# Designing a minibinder for an Anaerolineales nucleotidyltransferase domain

The target is a nucleotidyltransferase domain-containing protein from an Anaerolineales bacterium.

Target sequence: MVAQPILDNIQRYIHALEQHGLSVSQVALFGSYASGQTNEWSDIDLIVISPSFDGSVSIEDVNLLWHTTLEVDNRIEPIACGQKQWQEDMVTPLLNVARREGIVIKPVAEPA

Starting minibinder: SEEMKRMLRVLLVKLRRLRRRLRDAIANGDEAEYARIHGKLSTLAALIAIYVPGDPEFERIFSRFTDDDSVDAIRRFIDDFEEFLERRLERLEQ

Every structure and outcome here is a computed prediction, with no measured affinity behind it.

1. What does valine in place of the binder's Leu47 do? Prediction: the edit is expected to hurt. Leu47, on the second helix, rests against the target's Trp66, and so does valine. The shorter, beta-branched side chain may fit the ring less snugly or suit the helix less well. The starting design remains the incumbent.

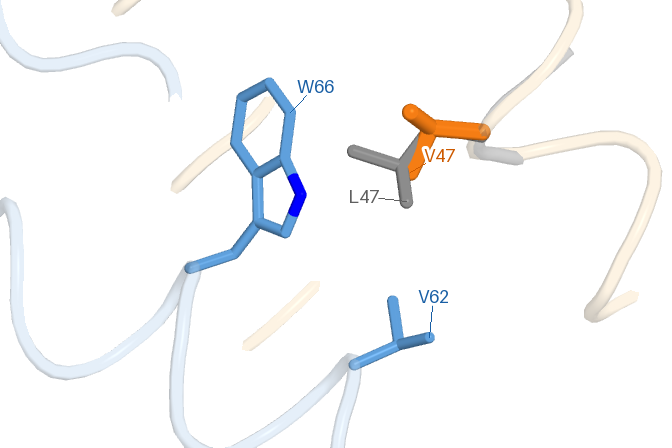
Valine (orange) in place of the binder's Leu47 (gray), with target residues Val62 and Trp66 in blue. In every panel, a dashed line is a polar contact in that particular model; a bond that most other predictions lack is treated as absent in the text.

2. How does phenylalanine in place of Lys14, on the binder's first helix, fare? Prediction: this candidate is a far poorer predicted binder. Lysine lies against the target's Trp66 and hydrogen-bonds to the target backbone at Asn74 and Ile76. A phenyl ring cannot form those bonds, which may be the trouble, but the candidate has no reliable modelled placement to inspect.

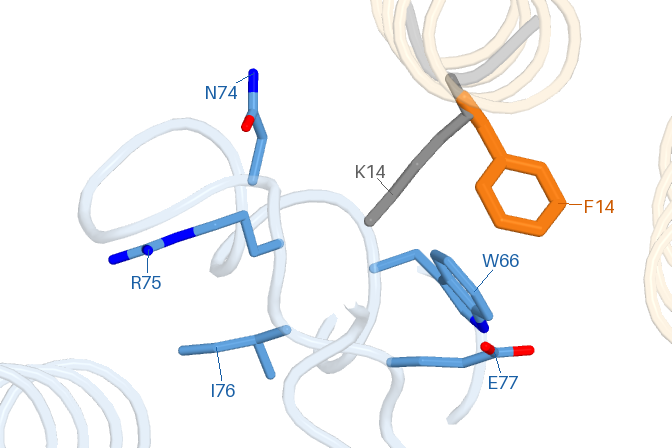
Phenylalanine in place of Lys14, with target residues Trp66, Asn74 and Ile76.

3. What about tryptophan in place of the binder's Arg21? Prediction: the candidate underperforms in silico. Arg21, late in the first helix, leans on the target's Trp41 and hydrogen-bonds to its backbone. Tryptophan keeps the packing but gives up the bond and the positive charge, and contact between the rings apparently does not compensate.

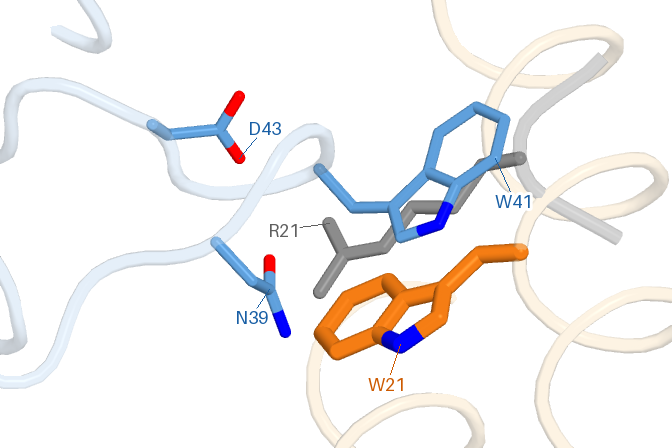
Tryptophan in place of Arg21, with target residues Asn39, Trp41 and Asp43.

4. And tryptophan in place of the neighbouring Arg20? Prediction: modelled affinity is about the same, so the incumbent stays. Either side chain sits against the target's Trp41. Elsewhere, the binder's Lys14 and Arg21 gain salt bridges to the target's Asp43, while binder Asp24 loses its hydrogen bond to Trp41. These and other shifts bring no clear advantage.

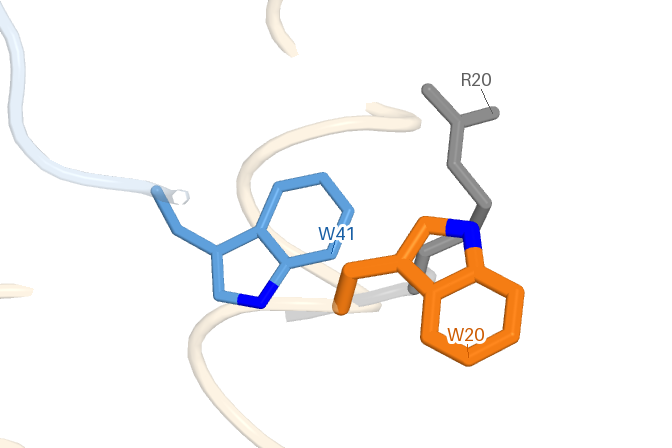
Tryptophan in place of Arg20, with the target's Trp41.

5. What happens with methionine in place of the binder's Lys14? Prediction: computed affinity falls sharply. Methionine is about as long as lysine and still meets the target's Trp66, but the hydrogen bonds to the target backbone at Asn74 and Ile76 disappear. Binder Glu3 also leaves the target's His67. Packing alone seems insufficient at position 14.

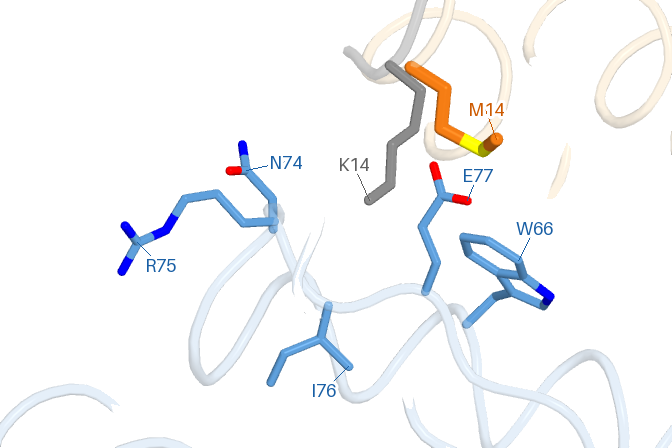
Methionine in place of Lys14, with target residues Trp66, Asn74 and Ile76.

6. How does tryptophan in place of the binder's Arg6 compare? Prediction: it performs on a par with the incumbent in silico and is not kept. Near the start of the first helix, both residues lie against the target's His67. Binder Glu3 shifts from His67 toward the target's Asn63 and Glu60. Arginine's charge appears dispensable here.

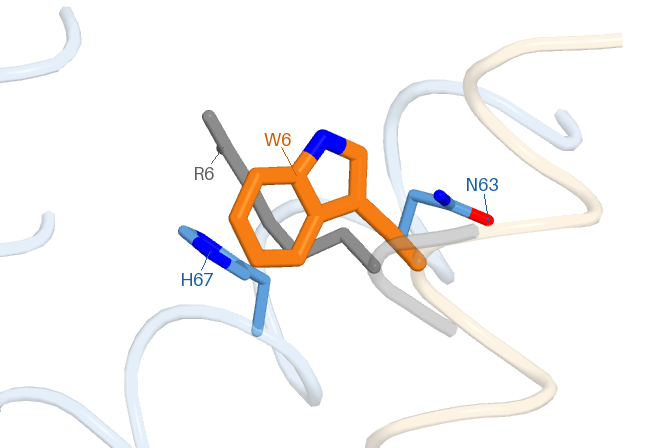
Tryptophan in place of Arg6, with target residues Asn63 and His67.

7. What follows from glutamate in place of the binder's Val10? Prediction: the edit is expected to hurt badly. Val10, on the first helix, nestles among the target's Trp66, His67 and Leu70. With glutamate, no dependable bound arrangement emerges. A likely reason is the cost of stripping water from a carboxylate to bury it in a largely nonpolar patch.

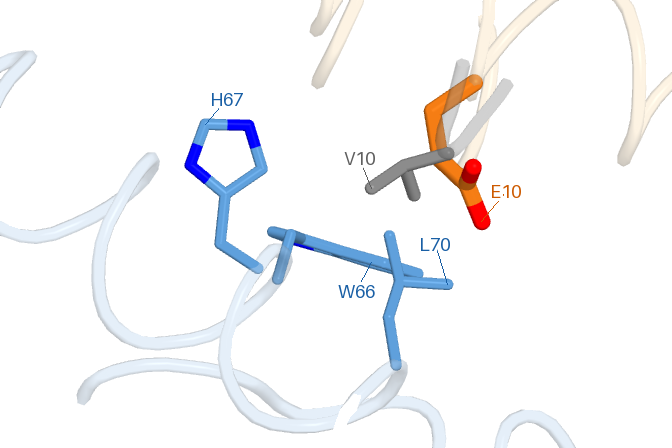
Glutamate in place of Val10, with target residues Trp66, His67 and Leu70.

8. What does lysine in place of the binder's Arg21 do? Prediction: computed affinity holds roughly steady, and arginine stays. Lysine preserves both the packing against the target's Trp41 and the hydrogen bond to its backbone, and adds a salt bridge to target Asp43. Meanwhile, binder Glu3 loses touch with target His67. In this setting, one long, positive side chain can apparently stand in for another.

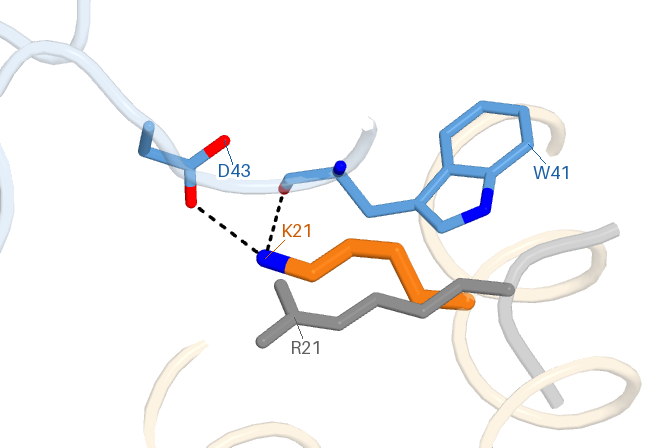
Lysine in place of Arg21, with target residues Trp41 and Asp43.

9. What about phenylalanine in place of the binder's Arg17? Prediction: the result is a poorer predicted binder. From the first helix, Arg17 touches the target's Trp41 and hydrogen-bonds to the target backbone at Glu40. Phenylalanine retains only the Trp41 contact. Beside an acidic loop, a flexible, positive side chain plausibly fits better than a neutral ring.

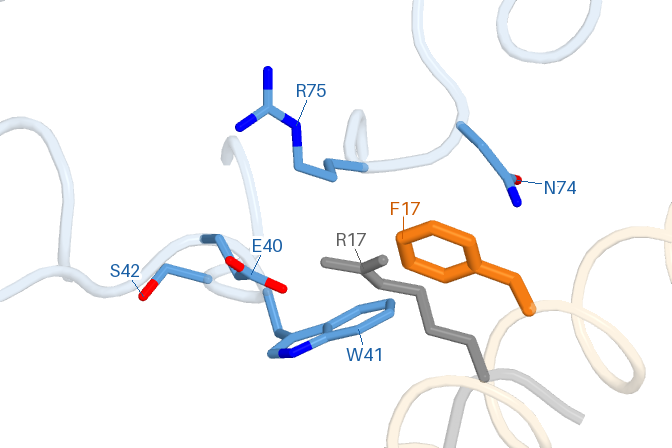
Phenylalanine in place of Arg17, with target residues Glu40, Trp41 and Ser42.

10. How does leucine in place of the binder's Tyr51 fare? Prediction: it underperforms in silico. Tyr51 extends from the second helix to the target's Ile59 and Asn63, hydrogen-bonding to the latter. Leucine reaches only Ile59. Other contacts shift too, but tyrosine's length and hydroxyl probably suit this partly nonpolar, partly polar surface.

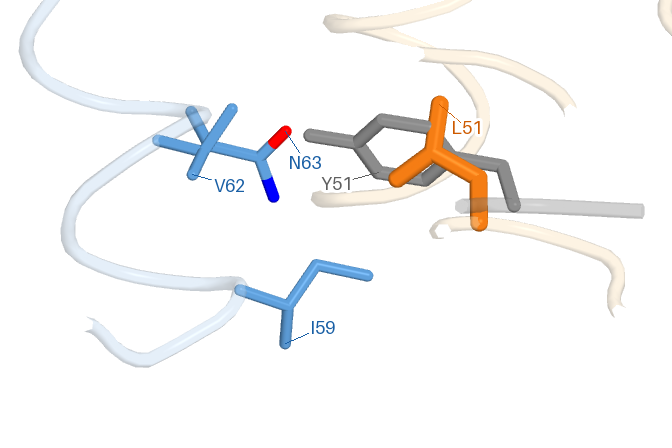
Leucine in place of Tyr51, with target residues Ile59, Val62 and Asn63.

11. What happens with glutamine in place of the binder's Lys14? Prediction: modelled affinity rises, and this candidate becomes the incumbent. Glutamine keeps the contact with the target's Trp66 and the hydrogen bond to the target backbone at Asn74, while losing the one at Ile76. No new contact explains the gain. Perhaps a neutral amide is easier to bury than a charged amine, yet still donates the bond that methionine and phenylalanine cannot.

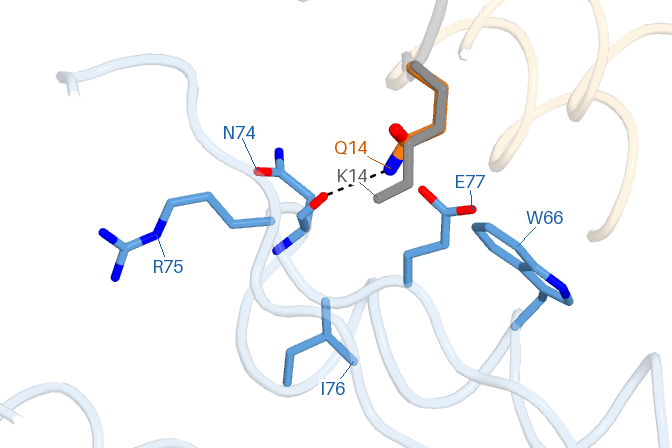
Glutamine in place of Lys14, with target residues Trp66, Asn74 and Ile76.

12. With Gln14 now in the binder, what does lysine in place of Arg21 do? Prediction: this time the edit is expected to hurt. Lysine again touches the target's Trp41 and pairs with its Asp43, but now misses arginine's hydrogen bond to the Trp41 backbone. Binder Met7 also comes away from target Trp66. Either loss may contribute, and an edit tolerated in one design need not be tolerated in the next.

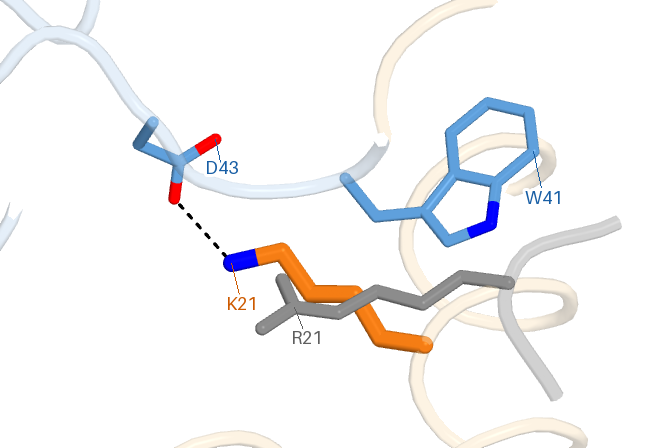
Lysine in place of Arg21, with the target's Trp41 and Asp43.

13. How does alanine in place of the binder's Gln14 compare? Prediction: computed affinity falls steeply. Glutamine's packing against target Trp66 and its bond to the backbone of target Asn74 both vanish, leaving a methyl group that just grazes the target's Glu77. Simply removing lysine's charge therefore seems insufficient: the position appears to need reach and a polar tip.

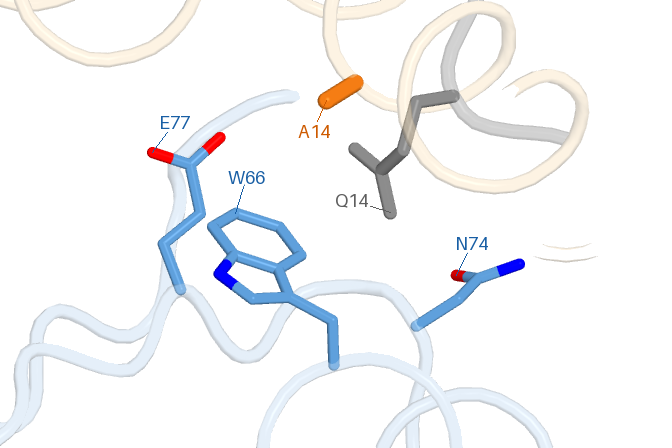
Alanine in place of Gln14, with target residues Trp66, Asn74 and Glu77.

14. What about leucine in place of Glu3, at the start of the binder's first helix? Prediction: the candidate outperforms the incumbent in silico and replaces it, carrying Gln14 along. Glu3 hydrogen-bonds through its own backbone to the target's His67. Leucine's backbone bonds to target Asn63 instead, and the residue settles against Asn63 and target Glu60. The benefit may come from this packing, from removing a negative charge near Glu60, or both.

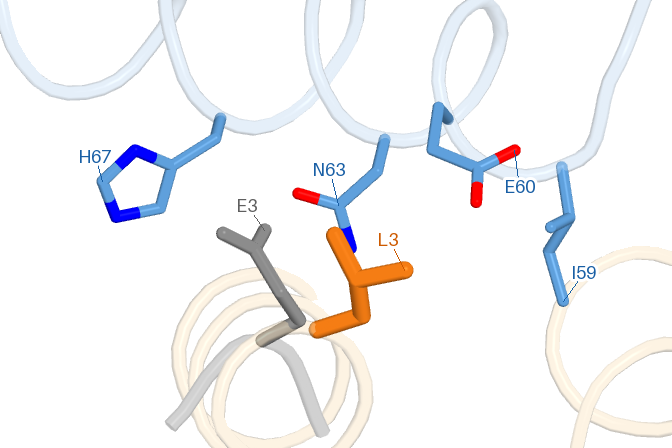
Leucine in place of Glu3, with target residues Glu60, Asn63 and His67.

15. What follows from alanine in place of the binder's Val10? Prediction: this is a much poorer predicted binder, with no trustworthy position on the target. Alanine presumably leaves a gap where valine meets the target's Trp66, His67 and Leu70. Together with the glutamate result, this suggests that the site needs both nonpolar character and enough bulk.

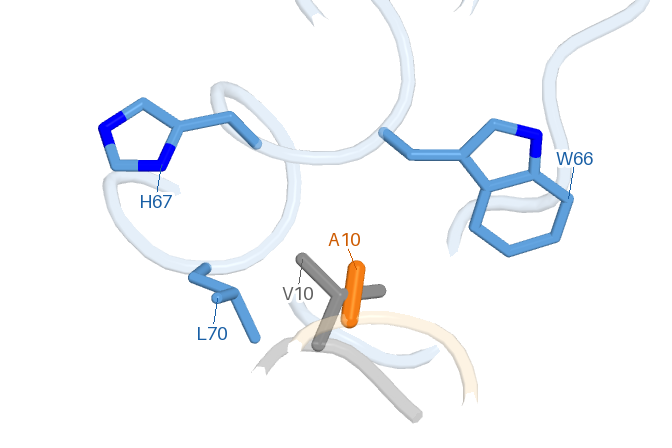
Alanine in place of Val10, with target residues Trp66, His67 and Leu70.

16. How does threonine in place of the binder's Arg21 fare? Prediction: it underperforms by a wide margin in silico. Arginine lies along the target's Trp41 and bonds to its backbone, whereas threonine hardly reaches it. At the helix's other end, binder Leu3 loses its hold on target Glu60 and Asn63, so the short side chain may alter how the whole helix sits.

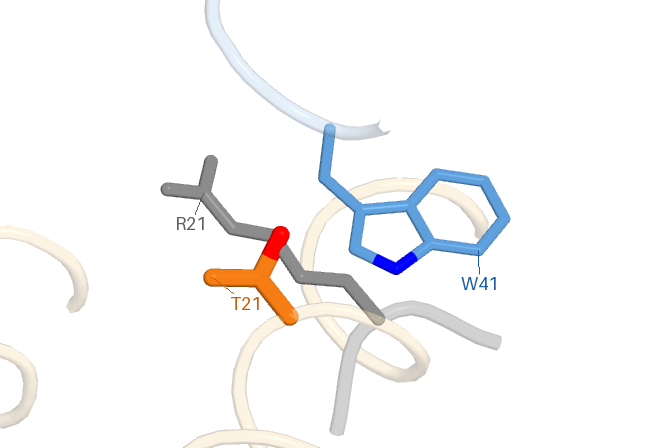
Threonine in place of Arg21, with the target's Trp41.

17. And glutamine in place of the same Arg21? Prediction: modelled affinity falls a long way. Glutamine keeps the packing and backbone hydrogen bond with target Trp41 and adds a bond to target Asp43, so its own contacts do not explain the drop. The missing positive charge may matter, as may losses elsewhere: binder Leu3, Met7 and Arg17 separate from target Glu60, Trp66 and Trp41, respectively.

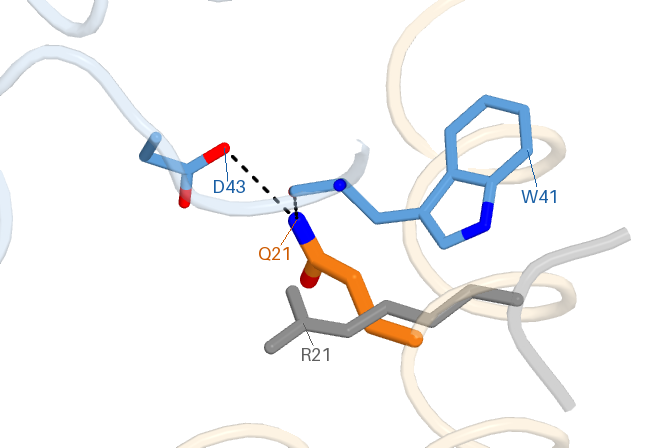
Glutamine in place of Arg21, with target residues Trp41 and Asp43.

18. What does asparagine in place of the binder's Arg6 do? Prediction: the edit is expected to make little difference, and the incumbent stands. Asparagine maintains the contact with the target's His67 and adds a hydrogen bond to its Asn63. That bond may only replace one made with water, which would fit a position that also tolerates tryptophan.

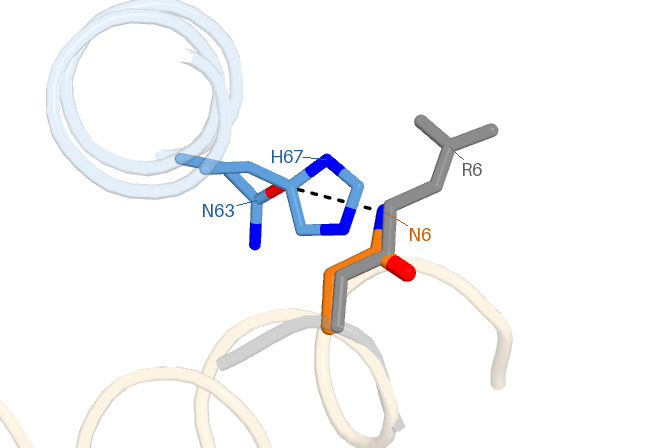
Asparagine in place of Arg6, with target residues Asn63 and His67.

19. What happens with arginine in place of the binder's Leu3? Prediction: the candidate is a far poorer predicted binder. Arginine touches the target's Glu60 and forms a salt bridge with it, but abandons target Asn63, and its backbone bonds to target His67 as glutamate's did. An exposed charge pair may be worth less than leucine's fit, though the contacts do not fully explain so large a loss.

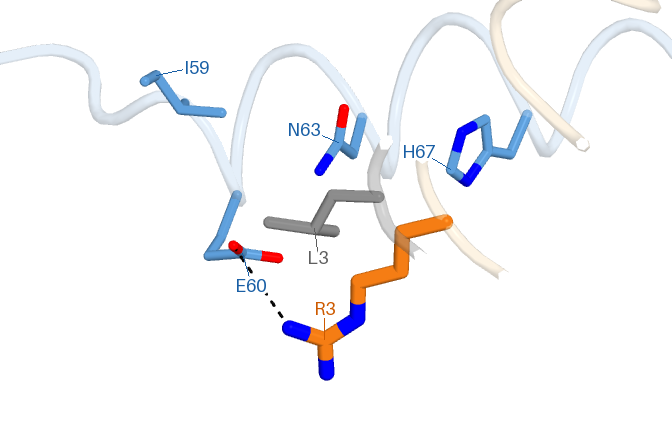
Arginine in place of Leu3, with target residues Glu60, Asn63 and His67.

The best design overall is candidate 14, with glutamine in place of Lys14 and leucine in place of Glu3. It is a far better predicted binder than the starting design, and its interface is modelled with confidence.

Final sequence: SELMKRMLRVLLVQLRRLRRRLRDAIANGDEAEYARIHGKLSTLAALIAIYVPGDPEFERIFSRFTDDDSVDAIRRFIDDFEEFLERRLERLEQ

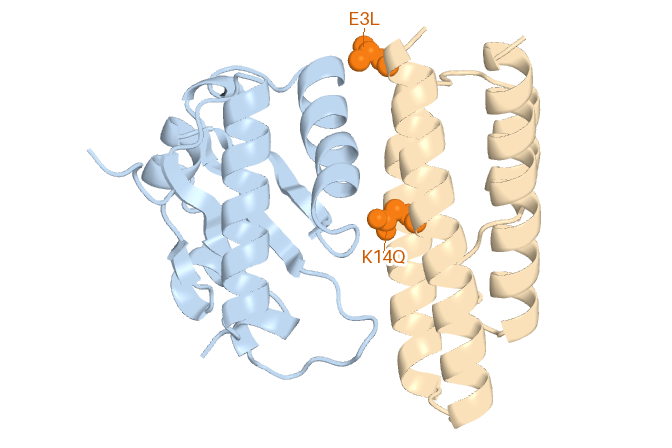
The final complex, with the target in pale blue, the binder in pale orange and the binder's Leu3 and Gln14 side chains as orange spheres.

So what does this target want from a binder? Along the target helix bearing Trp66, the predictions favor well-fitted nonpolar side chains: binder Leu3 against target Glu60 and Asn63, binder Val10 among target Trp66, His67 and Leu70, and binder Leu47 against Trp66. They also favor polar tips with enough reach, namely binder Gln14 bonding to the backbone of target Asn74 and binder Tyr51 bonding to target Asn63.

At the target's acidic loop around Trp41, the predictions favor long, positive side chains, with arginine retained at binder positions 17 and 21. Binder positions 6 and 20 look more forgiving, at least for the edits tried.

The predictions argue against a charge at binder position 3, a small or acidic residue at 10, a nonpolar one at 14, neutral replacements at 17 and 21, and shorter side chains at 47 and 51. They also caution against trusting a new salt bridge or hydrogen bond by itself, since several candidates gain one with no rise in predicted affinity.